The binder, a nanobody, covers a patch of loops and helices on a eukaryotic alpha-D-phosphohexomutase C-terminal domain-containing protein. This surface mixes hydrophobic leucine and phenylalanine side chains with charged lysine and aspartate.

Target: MGWSVQKWNELYKDLPSRQVKVEVPDRTAVVTTSEETEALKPLGIQDAISAEIKKYQRGRAFIRPSGTEDVVRVYAEASTQEDADSLGDSVAQLVKSFLGSC

Starting binder: QVQLVESGGGLVQAGGSLRLSCAASESLSRINEMGWFRQAPGPEREFVATINLKSGYTYYRNSVKGRFTISRDNAKNTVYLQMNNMKPEDTAVYYCAATKVDEDDPYDVTIYWGQGTQVTVSS

All structures are computed, and each outcome comes from comparing predicted interfaces, with nothing measured. Numbering is sequential along each chain rather than by an antibody scheme. Every swap is made in the working design, meaning the best binder so far.

## Round 1

Tyr59Trp alters a CDR2 residue resting on target Ser97 and Phe98, and Ile111Thr a CDR3 residue against target Leu40. With both in place, predicted binding is far weaker than at the start. No reliable pose emerges to show which swap is responsible.

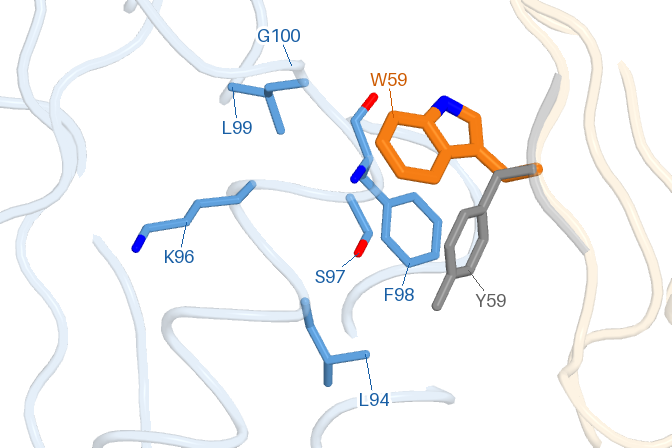
Tyr59Trp overlaid on the earlier pose near target Ser97 and Phe98, with the old side chain gray, the new orange and target residues blue. Dashes in these pictures mark polar contacts in a single prediction; only those that persist from model to model count as bonds in the text.

## Round 2

Gly35Tyr in CDR1 and Thr99Gln in CDR3 replace residues that respectively graze and press on target Leu43. Once they are made, the binder is expected to hold much more loosely. It has no dependable placement, and crowding around that leucine is one possible cause.

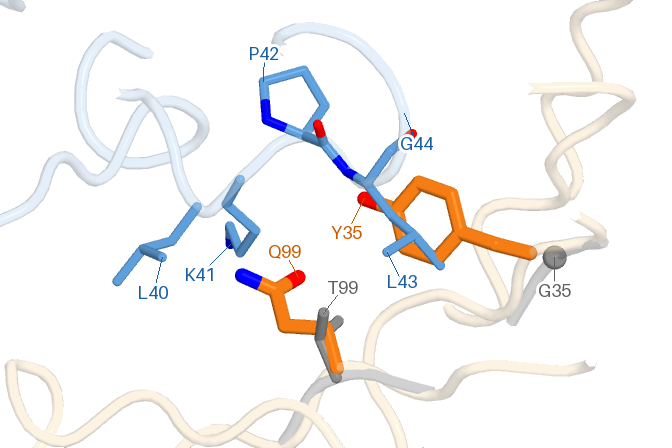
Gly35Tyr and Thr99Gln on the earlier pose, beside target Leu40 to Gly44.

## Round 3

The binder receives Tyr59Thr and Ile111Pro, again at its contacts with target Ser97, Phe98 and Leu40. The predicted outcome is a steep decline. The pose is uncertain, though proline may distort CDR3.

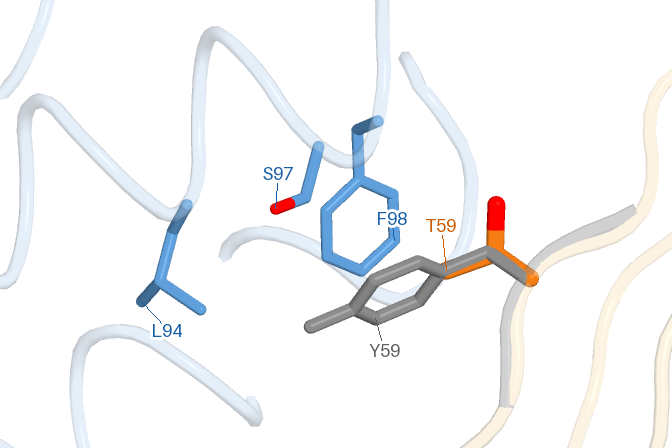
Tyr59Thr on the earlier pose, with target Leu94, Ser97 and Phe98.

## Round 4

Tyr59Leu replaces the ring on target Ser97 and Phe98, and Thr99Lys the threonine on target Leu43. This binder is predicted to fall far short of the start, which remains the working design. No trustworthy pose results; a charge beside the target leucine may be costly.

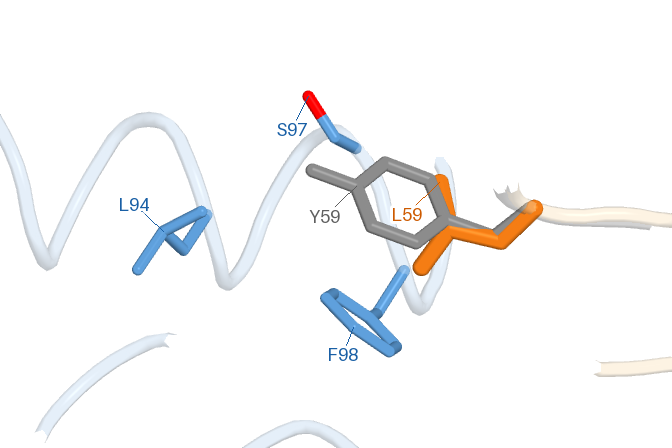
Tyr59Leu on the earlier pose, with target Leu94, Ser97 and Phe98.

## Round 5

Tyr57His changes a CDR2 residue that touches target Ser97 and Phe98 and hydrogen-bonds to the serine's backbone. Val109Arg changes a CDR3 contact with target Val31 and Lys41. With these in place, modelled binding is much stronger, and both are carried forward.

Arg109 hydrogen-bonds to the backbone of target Thr32 and lies along Thr33, Ser34 and Leu40, while binder His57 makes no lasting contact. Binder Phe47 and Asp108 gain backbone hydrogen bonds to target Asp47 and Lys41, and binder Asn32 loses its bond to that lysine. The gain may reflect this wider rearrangement and cannot be assigned to either swap.

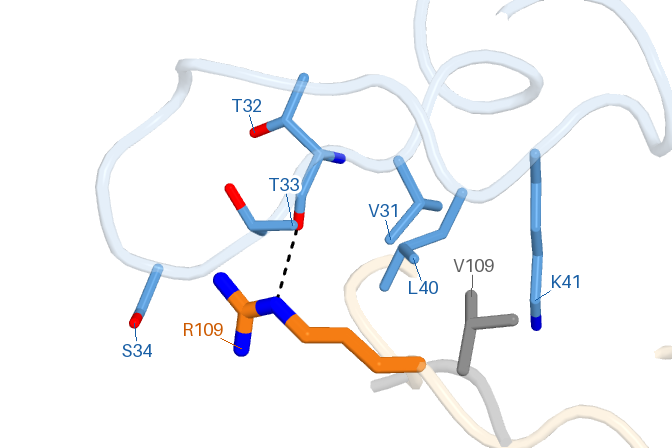
Val109Arg with target Val31 to Ser34, Leu40 and Lys41.

## Round 6

Tyr59Val, Thr99Leu and Tyr107Phe come together. Tyr59 now meets target Leu94, Ser97 and Phe98, Thr99 meets target Lys41 and Leu43, and Tyr107 in CDR3 brushes target Val31. Once all are swapped, the predicted grip is far looser, with no settled pose to explain it.

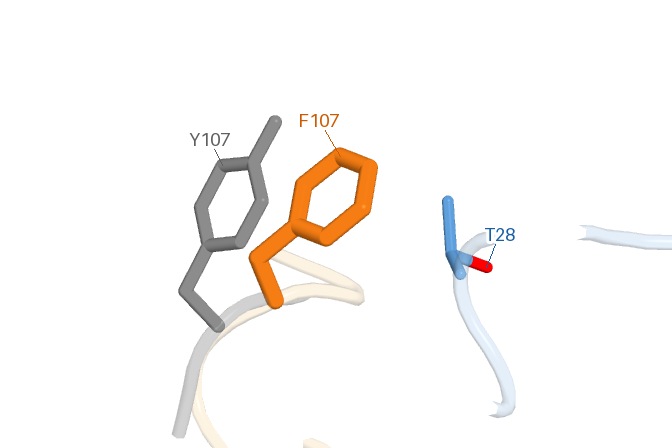
Tyr107Phe on the earlier pose, near target Thr28.

## Round 7

Only Tyr59Val and Thr99Leu are made, at the same contacts around target Phe98 and Leu43. The computed outcome is another large decline, again without a reliable pose. Tyr107Phe is therefore not needed for the loss.

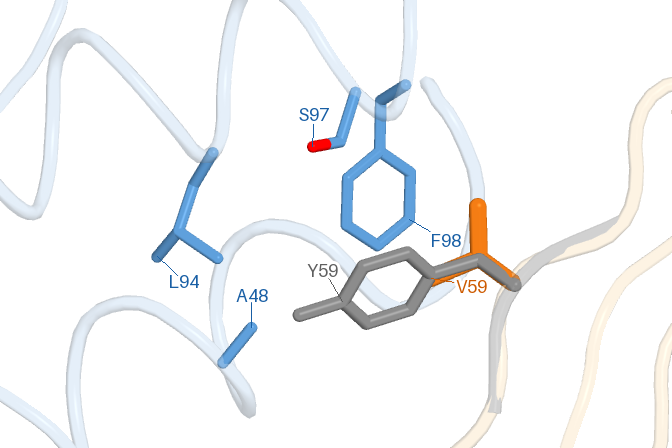
Tyr59Val on the earlier pose, with target Ala48, Leu94, Ser97 and Phe98.

## Round 8

Tyr59Val and Tyr107Phe, beside target Phe98 and Val31, are joined by Arg109Val, which removes the arginine bonded to target Thr32. This binder is predicted to outbind the working design and replaces it.

Val59 touches only target Phe98, Phe107 still skims target Val31, and Val109 rests on that same valine. In the binder's framework, Phe37 gains contact with target Gly44 and Asp47, and Glu44 forms a salt bridge with target Lys54, although Phe47 lets go of target Asp47. Valine at 59 thus seems acceptable in some combinations.

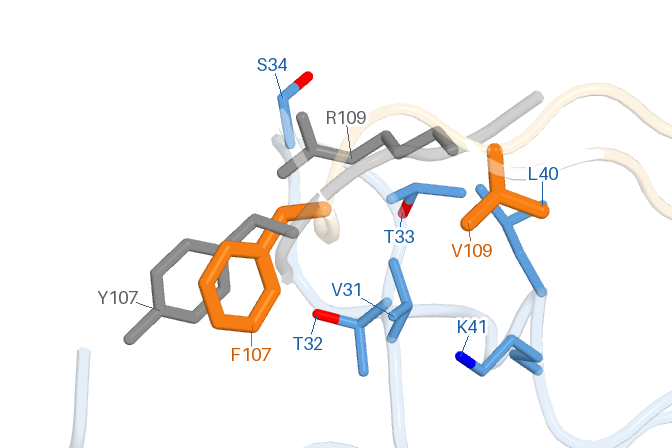
Arg109Val and Tyr107Phe with target Val31 to Ser34, Leu40 and Lys41.

## Round 9

His57Met removes hydrogen bonds to the backbone of target Ser97 and Phe98, Val59Met alters a contact with that phenylalanine, and Ala97Glu alters a CDR3 contact with target Leu43. With these in place, predicted binding is far weaker. The placement is unresolved, but burying glutamate against leucine is a plausible penalty.

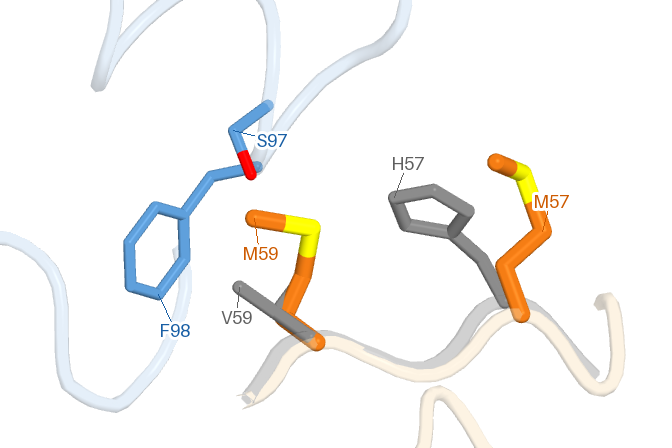
His57Met and Val59Met on the earlier pose, with target Ser97 and Phe98.

## Round 10

Ala97Phe enlarges a residue on target Leu43, and Val109Lys adds charge to one on target Val31. Once both are introduced, the binder is modelled as binding much more loosely, with no clear pose. Since position 109 has accommodated arginine, lack of room at binder position 97 seems the likelier cause.

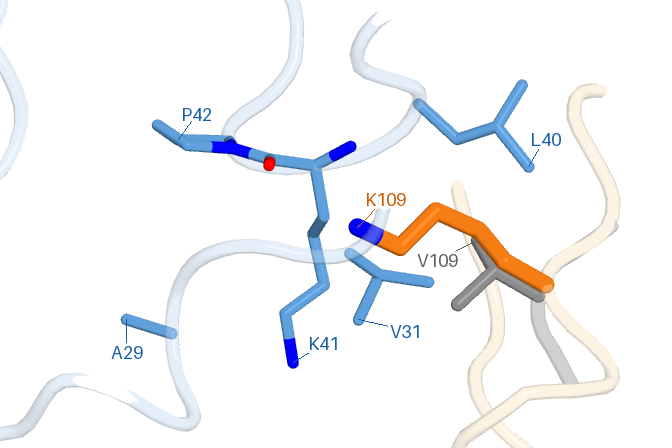
Val109Lys on the earlier pose, near target Val31, Leu40 and Lys41.

## Round 11

The swaps are Thr99Leu, against target Leu43, and Asp102Ser, at a CDR3 position without stable target contact. The predicted outcome is an improvement, and both are kept.

Leu99 reaches target Lys41 as well as Leu43, and binder Val101 and Ile111 pick up contacts with those residues, respectively. Better hydrophobic packing is plausible, though Ser102 may contribute. Leu99 also appears in the losses of rounds 6 and 7, so its value probably depends on the surrounding sequence.

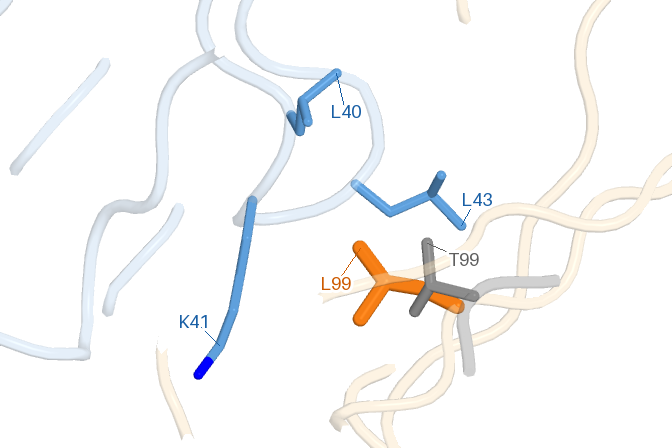
Thr99Leu with target Leu40, Lys41 and Leu43.

## Round 12

Glu33Asp shortens a CDR1 residue that touches target Pro42 and Leu43 and hydrogen-bonds to the leucine's backbone. Gly35Gln adds bulk near that leucine, and Val101Pro changes a contact with target Lys41. This binder is predicted to greatly underperform the working design. It lacks a convincing pose; crowding or a bent CDR3 could be responsible.

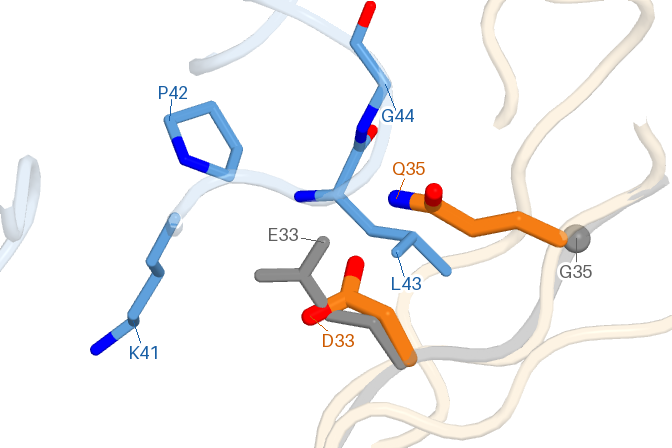
Glu33Asp and Gly35Gln on the earlier pose, with target Lys41 to Gly44.

## Round 13

Leu99Glu and Ile111Ser replace hydrophobic residues on target Leu43, the first of which also touches Lys41. With both in place, expected binding is far weaker. No firm pose is found, but polar side chains probably make a poor cover for the leucine.

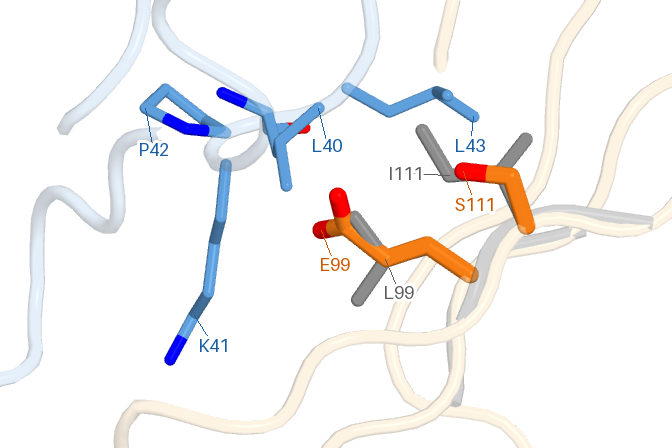
Leu99Glu and Ile111Ser on the earlier pose, with target Leu40 to Leu43.

## Round 14

Glu33Asp, at target Pro42 and Leu43, is paired with Thr50Tyr, at a CDR2 contact with that leucine. Once they are made, the binder is predicted to bind about as before, so the working design stays.

Asp33 keeps the backbone hydrogen bond but loses target Pro42, while Tyr50 spans target Pro42, Leu43 and Phe98. Binder Phe47 loses target Ala48. These gains and losses may cancel.

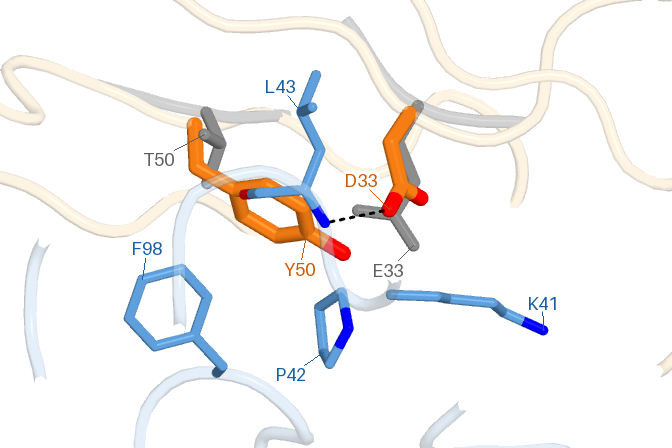
Glu33Asp and Thr50Tyr with target Lys41, Pro42, Leu43 and Phe98.

## Round 15

CDR3 receives Val101Tyr and Phe107Tyr, at contacts with target Lys41 and Thr28. The computed outcome is a decline. Both tyrosines keep those partners and Tyr107 adds target Val31, but binder His57, Pro106 and Val109 lose target Gly100, Thr28 and Val31, respectively. The added bulk may displace other contacts.

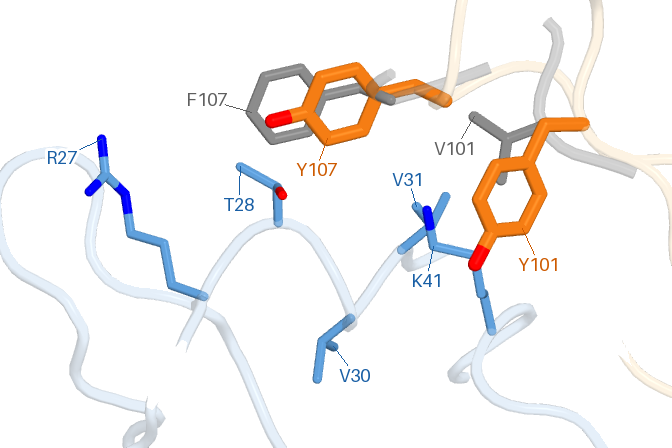
Val101Tyr and Phe107Tyr near target Thr28, Val31 and Lys41.

## Round 16

Met34Lys changes a CDR1 residue that just reaches target Leu43, while Thr50Pro and Ile111Leu change residues seated against it. This binder is predicted to underperform the working design. Lys34 stays marginal and Pro50 adds target Phe98, but Leu111 only grazes target Leu40 and Leu43. Looser packing there may matter, though no swap is isolated.

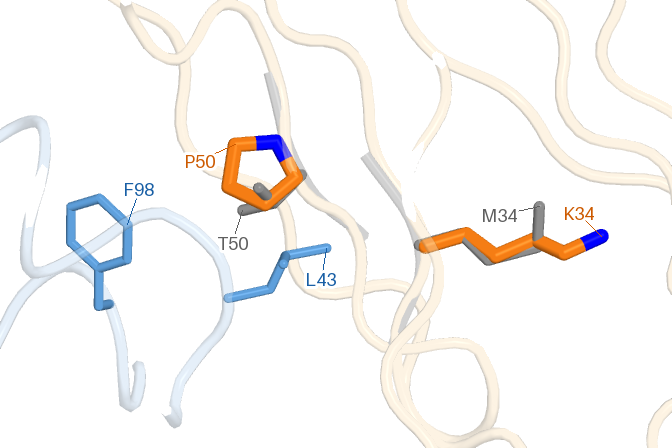
Thr50Pro and Met34Lys with target Leu43 and Phe98.

## What the predictions favor

The best design comes from round 11 and is predicted to bind far better than the start, through a confidently modelled interface. It carries Tyr57His, Tyr59Val, Thr99Leu, Asp102Ser and Tyr107Phe.

Final binder: QVQLVESGGGLVQAGGSLRLSCAASESLSRINEMGWFRQAPGPEREFVATINLKSGHTVYRNSVKGRFTISRDNAKNTVYLQMNNMKPEDTAVYYCAALKVSEDDPFDVTIYWGQGTQVTVSS

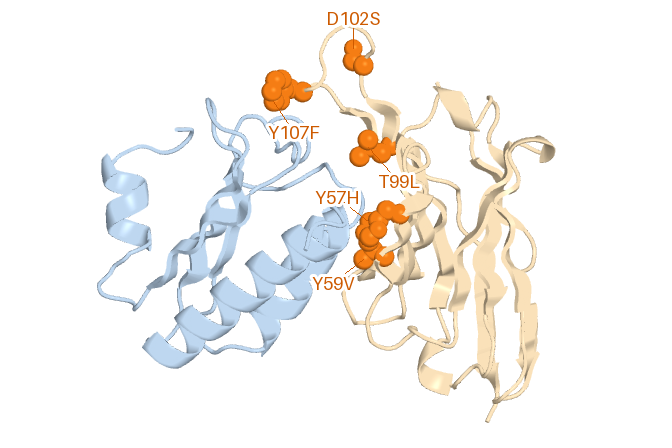
The final complex, with the target pale blue, the binder pale orange and side chains that differ from the start as orange spheres.

The predictions favor a snug, mostly nonpolar socket around target Leu43, built from binder Phe37, Thr50, Ala97, Leu99 and Ile111, with an acidic residue at binder position 33 bonding to the leucine's backbone. Binder Phe47 and Val59 cover target Phe98, and His57 bonds to the backbone of target Ser97. Framework Glu44 and Arg45 supply opposite charges for target Lys54 and Asp47. In CDR3, nonpolar Val101, Pro106, Phe107 and Val109 lie against the target loops bearing Thr28, Val31, Leu40 and Lys41.

The predictions disfavor bulk at binder positions 35 and 97, charge at 97 and 99, and replacing Ile111. These cautions are inferences from combined swaps, and as Val59 and Leu99 show, a residue from a losing variant can still belong in a better one.